# A nanobody against a Deinococcus tRNA methyltransferase

The starting design was a 117-residue nanobody that set all three of its CDR loops against the tRNA (guanine-N(1)-)-methyltransferase of Deinococcus geothermalis. Every structure and binding outcome described here was computed by a structure prediction model, and none was measured.

Target sequence: MLTFSFLTLFPELLAPFASEALVGKARARGLLDVQLVNMRDFAENKHLKVDDTPYGGGAGMVIRVDVVERALASLPPADEVILLTPAGERFTQQMAEELSRTTHLAFLCGRYEGFDARVERLATRELSLGDFVMMGGEAAAACVLEAVARLVPGVLGDEDSHRADSFSSGLLDYPEYTRPAEWRGEGVPEVLKGGNHAAVARWRREQALARTLARRPDLLPSAGLTPQDSAYLLTLGVTPEQLAAWGAPPPPLPKRRRGAKPNPN

Starting nanobody: QVQLVESGGGLVQAGDSLRLSCAASGRSFRGYELGWFRQAPGKERERVASIRPVNGKPDYADSVKGRFTISRDNAKRTLYLQMNTLKPEDTAVYYCAAFRPPYGEYWGQGTQVTVSS

Backbone model:
């Protein structure tokens, strides 16, 4: 079982993510747990706030390191203590997979002007969602919860497990279609309307590869490319040299026909 | 519960090199700030070098900069201290330590390094 603990000034911002949909169902089944830790409970008296004005002057308030430390100490030791910051390592699917194999993750959710710099001494990881600043860490922590929780065994159903396998390939998602079959003169791809599941799976893989090549070619070296994928990428104008540079396997050899002669014979 | 065991200490001549190792057992080594400390006879224990878990950037005491190198191998659960150009002043008991506030700190039992002139 994986436990997520969120140290926050606003537990109510995280409560819906902890109680609703797949996370709520997974908690009810004992597959994972979520602990919302209100840092206000760890101020030492009524006149001691969770925050104070910064040394060196300036406007705003900074969350005190001693409050954060006491809140963290109230929990069983976490495998990772995660600080969400633009300065951190970029959060990826691979990192979500690593975190999903732990037993306890603690998240430090900041507000105001952020944390006292010494809070970094409490963290074991610093993660970034991207090059932007948010009002607080709760939204970013919720993103990580969603990405990691879905990887806990049993949280996704069989149908969702197929989608998770495609997403875990390291490619951008293939396009999805539903009713209506026709919209503004555009129909649904014919392969999706037939009952040929193998053709659908092949088409979906090819769409994911094409989109990744066009938008995020940097993902291709780590995407677990197959010989069939290499063959398809060649049809899109990828060169054998590019495939080799990515560590991609060569395309499958053509089947030999009995009695057939090689060209020019 | 992390247990730390140092090895590689000994008697060497001034100018020699020595490599200390610290093997960790128990819980994951990954999230710990790791360090080497030393205590010479009659002196207080001092930090020699440390490595934080987040960025992996080492930090050194001024007295060892350029001569000592700290490194960690998380797969082998081992911390190293490469000590080059040793001086008699480097004679001390060297301790491996692991810190993860607020959860705890752990210390090895130490290994003796003696540098003769």
């Amino acid at each position: 079982m994986l436990t997520f603990s969120f140290l926050t000034l606003f537990p109510e911002l995280l409560a819906p993510f902890a109680s609703e949909a797949l996370v709520g169902k997974a908690r009810a089944r004992g597959l994972l747990d979520v602990q919302l830790v209100n840092m206000r409970d760890f101020a030492e008296n009524k006149h001691l706030k969770v925050d104070d004005t910064p040394y060196g002057g300036g406007a705003g308030m900074v969350i005190r390191v001693d409050v954060v430390e006491r809140a963290l100490a109230s929990l069983p030791p976490a495998d990772e203590v995660i600080l969400l910051t633009p300065a951190g390592e970029r959060f990826t699917q691979q990192m979500a997979e690593e975190l999903s194999r732990t037993t306890h993750l603690a998240f430090l959710c900041g507000r105001y002007e952020g944390f006292d710099a010494r809070v970094e001494r409490l963290a074991t990881r610093e993660l970034s969602l991207g090059d932007f600043v948010m009002m607080g860490g709760e939204a970013a922590a919720a993103c990580v919860l969603e990405a990691v929780a879905r990887l806990v065994p049993g949280v996704l159903g069989d149908e969702d497990s197929h989608r998770a396998d495609s997403f875990s390939s390291g490619l951008l998602d293939y396009p999805e279609y539903t009713r209506p079959a026709e919209w503004r003169g555009e129909g649904v791809p014919e392969v999706l309307k037939g009952g040929n599941h193998a053709a659908v799976a092949r088409w979906r893989r090819e769409q994911a590869l094409a989109r990744t090549l066009a938008r995020r070619p940097d993902l291709l070296p780590s995407a677990g490319l197959t010989p069939q994928d290499s063959a398809y990428l060649l049809t899109l104008g990828v060169t054998p040299e590019q495939l080799a540079a990515w560590g991609a396997p060569p395309p499958p050899l053509p089947k030999r026909r009995r009695g057939a002669k090689p060209n020019p014979n | 519960q992390v247990q730390l065991v140092e090895s590689g200490g000994g008697l060497v001549q001034a100018g020699d090199s020595l490599r200390l190792s610290c093997a960790a057992s128990g819980r994951s080594f990954r999230g710990y700030e790791l360090g080497w400390f030393r205590q010479a006879p009659g002196k207080e224990r001092e930090r020699v070098a440390s490595i934080r878990p987040v960025n992996g950037k080492p930090d050194y005491a001024d007295s060892v900069k350029g001569r000592f190198t700290i490194s960690r191998d998380n797969a082998k659960r081992t911390l190293y201290l490469q000590m080059n150009t040793l001086k008699p002043e480097d004679t001390a008991v060297y301790y491996c330590a692991a810190f993860r506030p607020p959860y705890g700190e752990y210390w090895g039992q130490g290994t003796q390094v003696t540098v003769s002139s």

Residues are numbered sequentially along each chain, without an antibody numbering scheme.

In CDR1, Glu33 formed a salt bridge with the target's Arg121, while Arg30 lay near the target's Arg125. CDR2 brought Arg52 close to Arg121 and rested Val54 on the target's Thr124 and Glu126. In CDR3, Arg100 hydrogen-bonded to the backbone of the target's Ala78 and leaned on Thr124. Pro101 met the target's Leu122, Pro102 its Glu69, Leu72 and Ala73, and Tyr103 its Pro77.

Each mutant was made from the best design so far, the incumbent, and compared with it.

## The target's helices

The first mutant, R52L in CDR2, was predicted to bind more tightly. Arg52 had held its positive charge beside the target's Arg121, whereas leucine nestled against both Glu120 and Arg121 on that helix. The binder's Val54 also gained contact with the target's Ala123. Charged side chains have hydrocarbon stems that a leucine can lie against, so the edit probably traded repulsion for packing. This mutant became the incumbent.

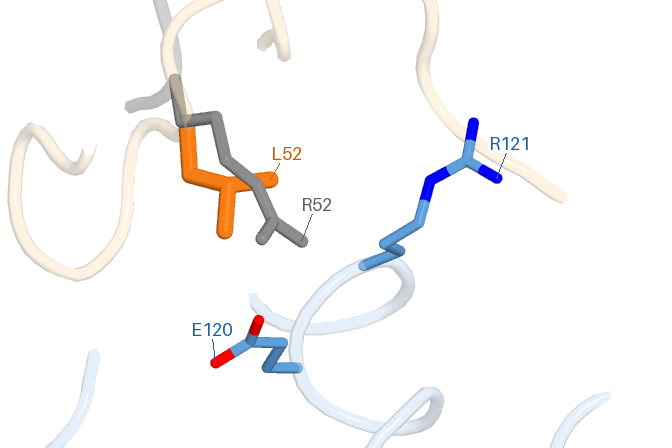
The R52L edit beside the target's Glu120 and Arg121, with the old side chain in gray, the new one in orange and target residues in blue. Each close-up shows one of several predicted models, with close polar atoms joined by dashes; the discussion ignores those that don't recur across predictions.

With N55G in CDR2 and P102L in CDR3, predicted affinity fell sharply. Asn55 had only grazed the target's Glu120 and Glu126, while Pro102 had sat against the helix bearing Glu69, Leu72 and Ala73. The model could not place this mutant reliably, leaving no new contacts to interpret. Adding a glycine and removing a proline can each loosen a loop, but either edit could have been responsible.

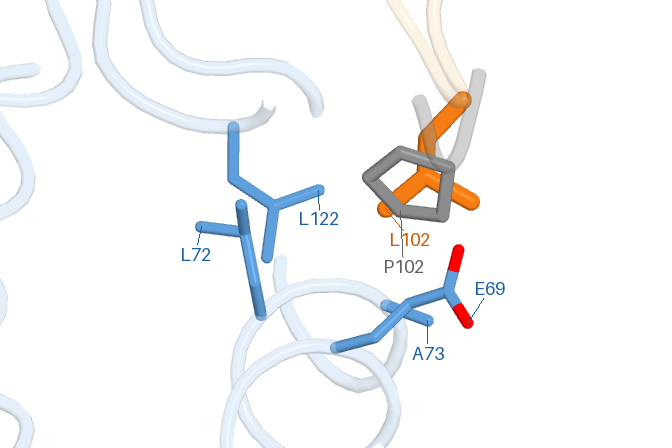
The P102L edit with the target's Glu69, Leu72, Ala73 and Leu122.

E33H, in CDR1, came out behind in the prediction. Glutamate had made a salt bridge with the target's Arg121, and histidine hardly reached that residue. Being mostly uncharged at neutral pH, it presumably could not replace the attraction.

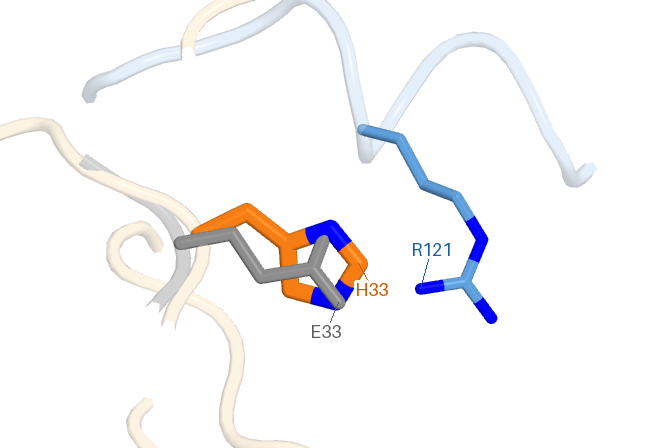
The E33H edit near the target's Arg121.

## The loops around Pro77 and Thr124

The calculation favored Y103W in CDR3. Tyrosine had rested on the target's Pro77 alone. Tryptophan spread across Leu72, Pro76, Pro77, Ala78 and Val81 and hydrogen-bonded to the backbone of Leu75. Its broad indole ring seemed well suited to this nonpolar patch, offering both a flat surface and an NH that can donate a hydrogen bond. The incumbent now carried R52L and Y103W.

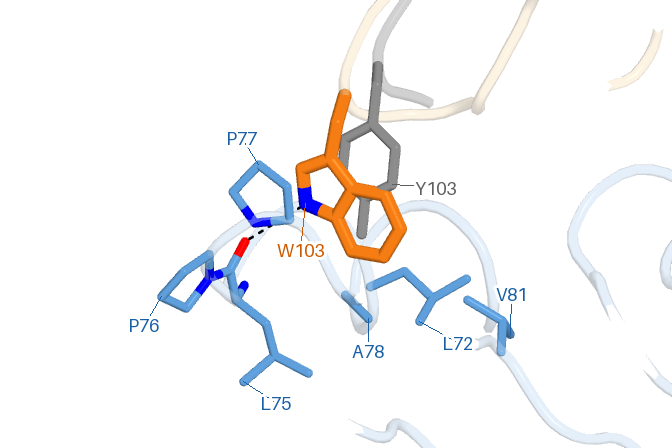
The Y103W edit among the target's Leu72, Leu75, Pro76, Pro77, Ala78 and Val81.

V54I, in CDR2, left predicted binding about the same. Valine already lay along the target from Ala123 to Glu126, and isoleucine kept those contacts while adding Glu120. The site apparently had room for the extra carbon but little use for it, and the incumbent kept valine.

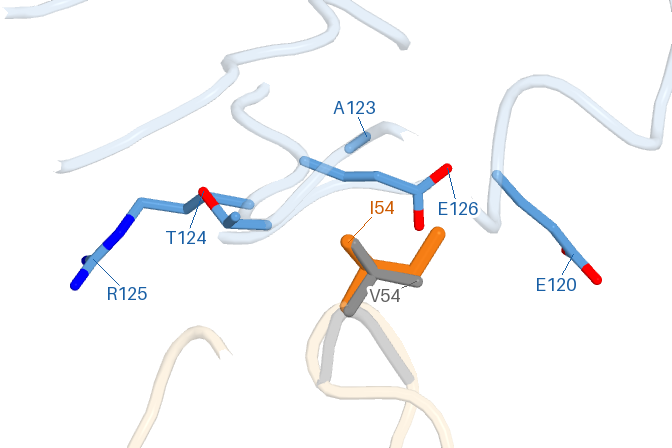
The V54I edit with the target's Glu120, Ala123, Thr124, Arg125 and Glu126.

Next door, P53W was predicted to weaken binding. Proline had only brushed the target's Ala123 and Thr124. Tryptophan settled against Thr124, and the binder's Val54 reached the target's Glu120. However, the binder's Arg30 lost a hydrogen bond to the Thr124 backbone, and Arg100 lost its contact with the same residue. The large ring may have won its place at the expense of the other loops.

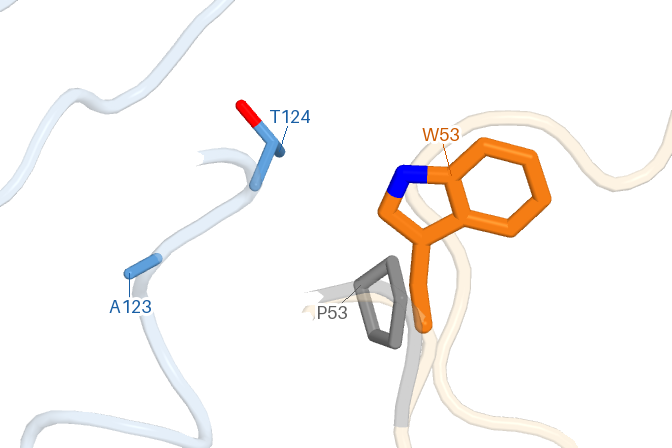
The P53W edit beside the target's Ala123 and Thr124.

## Around the target's Arg121

The E33R mutant was predicted to bind more weakly. Reversing the charge at this CDR1 position replaced the salt bridge to the target's Arg121 with neighboring positive charges. As with histidine, the missing acid was the likely cost, perhaps compounded here by repulsion.

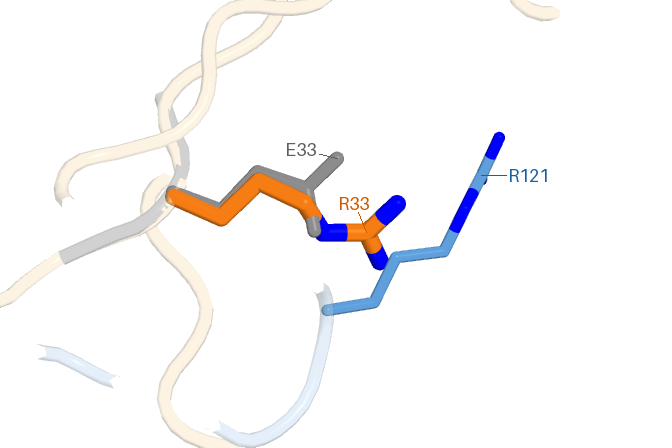
The E33R edit near the target's Arg121.

G31A in CDR1 and P101R in CDR3 together came out ahead in the prediction. Gly31 had made only glancing contact with the target's Thr124, and alanine's methyl group now pressed against it. Arg101 gave up proline's contact with the target's Leu122 and brought a positive charge near Arg121, which does not explain an improvement. The new methyl contact was a plausible contributor, but neither edit was tested alone. Both joined R52L and Y103W in the incumbent.

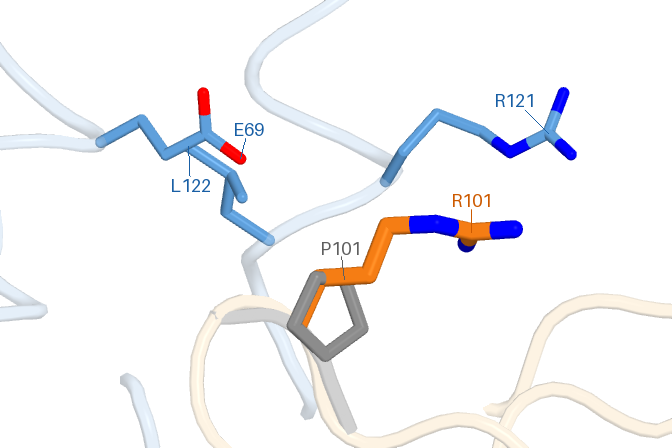
The P101R edit with the target's Glu69, Arg121 and Leu122.

## Thr124 and the neighboring strands

Pairing R30M in CDR1 with R100D in CDR3 brought a large drop in predicted affinity. In the incumbent, Arg30 formed a salt bridge with the target's Glu80, hydrogen-bonded to the Thr124 backbone and lay against Arg125 despite their shared charge. Methionine made no lasting contact. Arg100 had bonded to the backbone of the target's Ala78 and touched Thr124, whereas the shorter aspartate only skimmed Pro77. The binder's Pro102 also lost the target's Glu69. With both arginines replaced at once, the cost could not be divided between them.

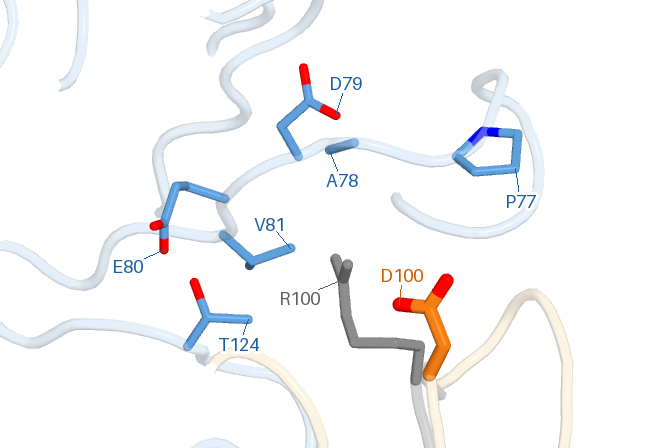
The R100D edit with the target's Pro77, Ala78, Asp79, Glu80, Val81 and Thr124.

R30I on its own was strongly disfavored by the calculation. Isoleucine kept none of arginine's contacts with the target's Glu80, Thr124 and Arg125, and the binder's Val54 slipped off Ala123. A new salt bridge from the binder's Asp59 to the target's Arg121 did not make up the difference. Neither isoleucine nor methionine had held on here, suggesting a need for arginine's charged, hydrogen-bonding tip. Arg30 stayed.

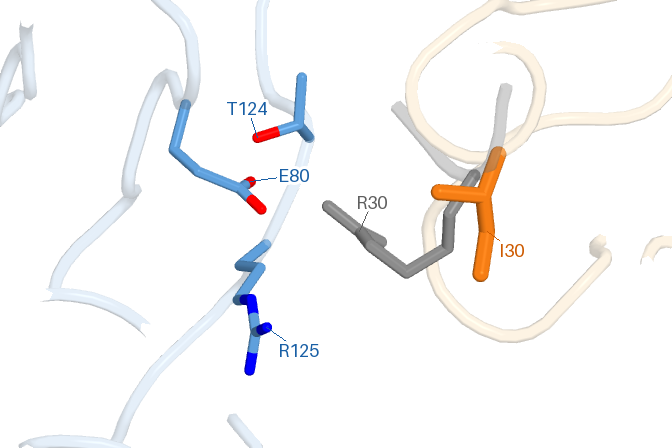
The R30I edit with the target's Glu80, Thr124 and Arg125.

A mutant combining S28T in CDR1 with P53Q in CDR2 fell behind in the prediction. Position 28 had no persistent hold on the target as either serine or threonine. Gln53 kept the contact that proline now made with the target's Thr124 and added hydrogen bonds to the backbones of Arg121 and Ala123. Yet the binder's Arg100 lost Thr124, as it had with P53W. That loss may have outweighed the new bonds, although an effect of S28T could not be excluded.

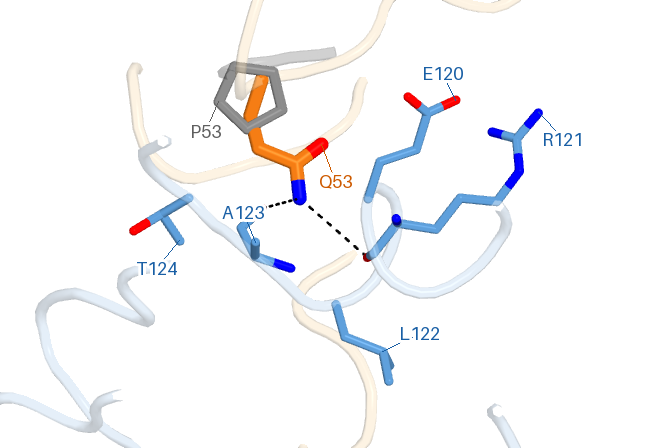
The P53Q edit alongside the target's Glu120, Arg121, Leu122, Ala123 and Thr124.

P53T in CDR2, together with R101N in CDR3, was predicted to bind far more weakly. Thr53 had only a faint version of proline's contact with the target's Thr124. Asn101 removed the positive charge near the target's Arg121 but scarcely reached Glu69 and Leu122. Elsewhere the binder's Ala31 and Arg100 came off Thr124, while Arg30 settled onto it and Tyr32 met the target's Val81 and Arg121. The loops seemed to have rearranged, and neither edit could be singled out.

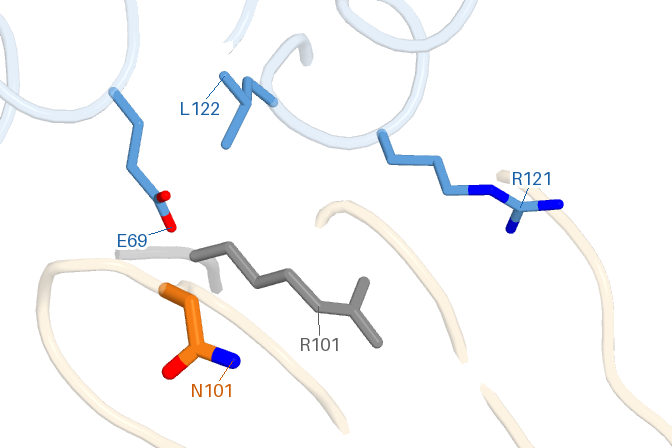
The R101N edit with the target's Glu69, Arg121 and Leu122.

## Where CDR1 and CDR3 meet the target

Predicted affinity fell with A31S and W103Y. Ser31 touched the target's Thr124 as alanine had. Tyr103 retained contact with the target's Leu72 and Pro77 and a hydrogen bond to the Leu72 backbone, which the incumbent's tryptophan also made. It lost Pro76, Ala78, Val81 and the bond to Leu75. The binder's Asp59 gained a salt bridge with the target's Arg121, but the smaller footprint at position 103 offered the likelier explanation for the result.

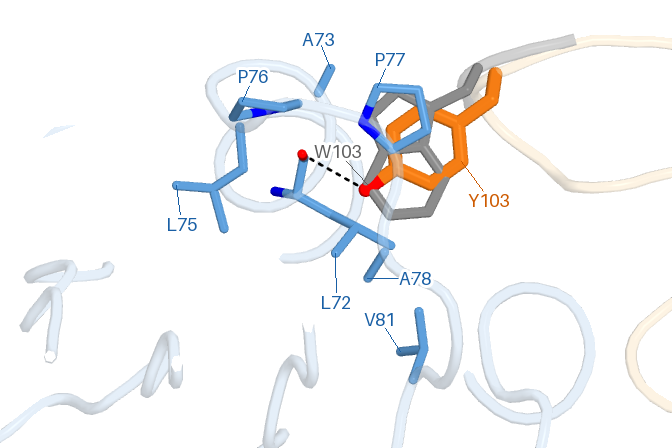
The W103Y edit, made with A31S, among the target's Leu72, Ala73, Leu75, Pro76, Pro77, Ala78 and Val81.

Combining R30D with W103Y was predicted to weaken binding greatly. Aspartate kept none of Arg30's contacts, and its charge would be expected to repel the target's Glu80. Tyr103 touched the target's Leu72 and Pro77 without tryptophan's backbone hydrogen bonds. Both edits probably contributed, and the size of the drop echoed the earlier mutants lacking Arg30.

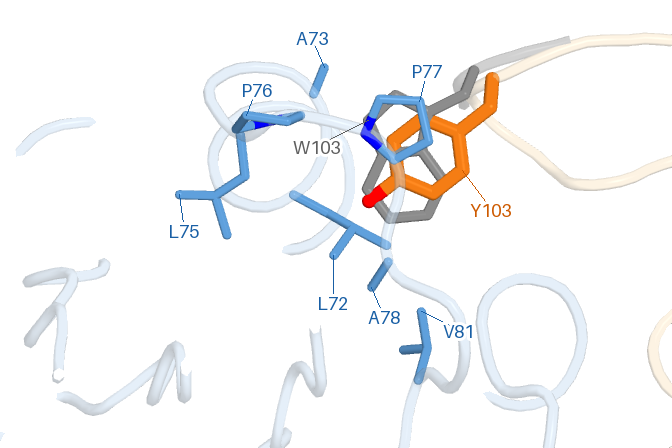
The W103Y edit, made with R30D, among the target's Leu72, Ala73, Leu75, Pro76, Pro77, Ala78 and Val81.

The calculation disfavored E33Y. Tyrosine lay against the target's Arg121, as glutamate did, but could not form the salt bridge. The binder's Arg30 also stopped leaning on the target's Arg125, Arg100 left Thr124, and Arg101 was no longer near Arg121. Histidine, arginine and tyrosine had now all trailed glutamate in the prediction, pointing to negative charge as the useful feature.

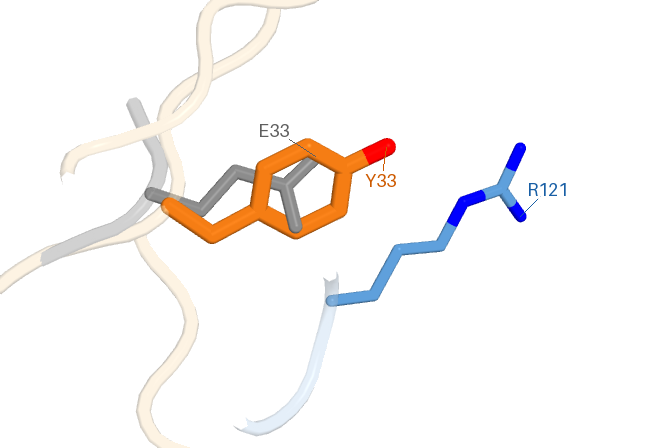
The E33Y edit beside the target's Arg121.

W103Y alone was predicted to bind more weakly than the incumbent. Tyrosine kept the hydrogen bond to the target's Leu72 backbone, but lost the bond to Leu75 and packed only against Pro77. The binder's Arg30 also lost its close contact with the target's Arg125. This reversal confirmed that the model still preferred tryptophan after the edits at positions 31 and 101.

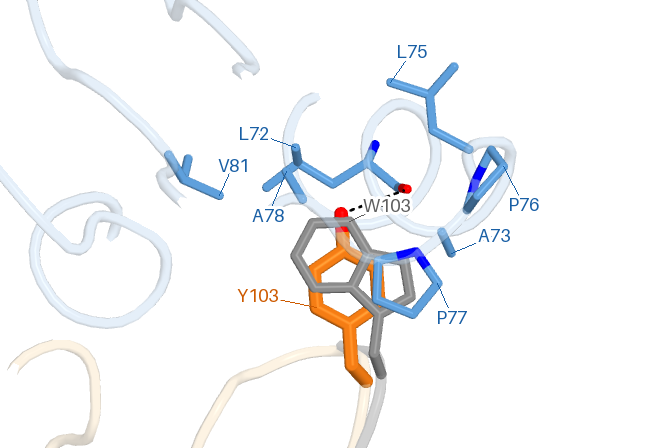
The W103Y edit by itself among the target's Leu72, Ala73, Leu75, Pro76, Pro77, Ala78 and Val81.

With W103M, predicted affinity dropped steeply. Of tryptophan's partners on the target, methionine kept only Pro77, and the binder's neighboring Pro102 lifted off Glu69, Leu72 and Ala73. CDR2 gained contact with the target's Glu120, through Val54 and a hydrogen bond from Asn55, without rescuing the mutant. A flexible nonpolar chain apparently could not hold CDR3 in place as a broad ring did.

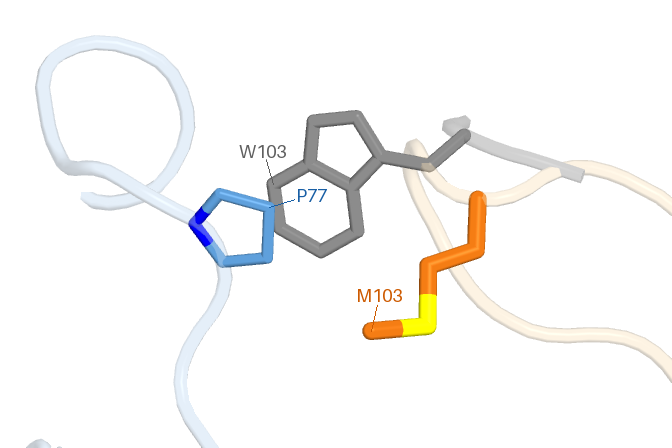
The W103M edit near the target's Pro77, with the old binder laid onto the new pose.

## The whole interface

The best design overall carried G31A, R52L, P101R and Y103W. It was predicted to bind far more tightly than the starting nanobody, and its interface was modelled with confidence.

Final nanobody: QVQLVESGGGLVQAGDSLRLSCAASGRSFRAYELGWFRQAPGKERERVASILPVNGKPDYADSVKGRFTISRDNAKRTLYLQMNTLKPEDTAVYYCAAFRRPWGEYWGQGTQVTVSS

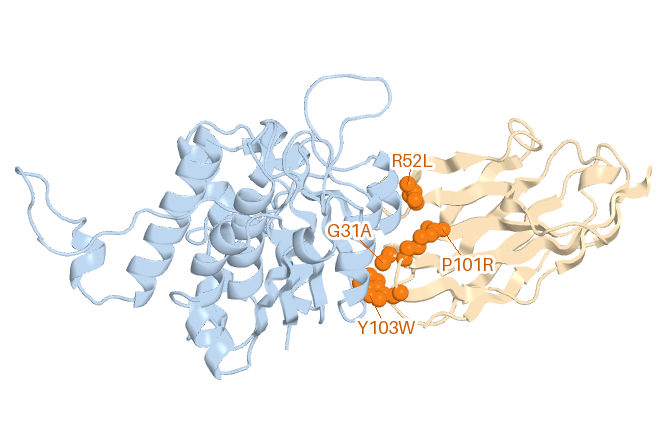
The final complex, with the target in pale blue, the binder in pale orange and side chains that differ from the start as orange spheres.

For this target, the predictions favored a large aromatic residue at binder position 103, covering the patch from Leu72 to Val81 and bonding to its backbone. Tryptophan led tyrosine, and methionine fell far behind. They also favored specific charge pairs: binder Arg30 with the target's Glu80, and binder Glu33 with its Arg121. Nonpolar leucine was preferred to arginine at position 52, against the target's Glu120 and Arg121, while valine and isoleucine served about equally at position 54.

Around the target's Thr124, the favored arrangement was compact Ala31 and Pro53 alongside Arg100. Evidence for Ala31, Arg100, Arg101 and Pro102 came only from paired edits, so their individual worth remained uncertain. The binder's Arg27 also formed a salt bridge with the target's Asp79 in the final model, but was never varied.

The predictions argued against replacing Arg30 or Glu33, shrinking Trp103, or changing Pro53 in ways that cost Arg100 its contact with the target's Thr124. Nearby like charges needed judging individually, since the best design kept Arg30 beside the target's Arg125 and Arg101 beside its Arg121.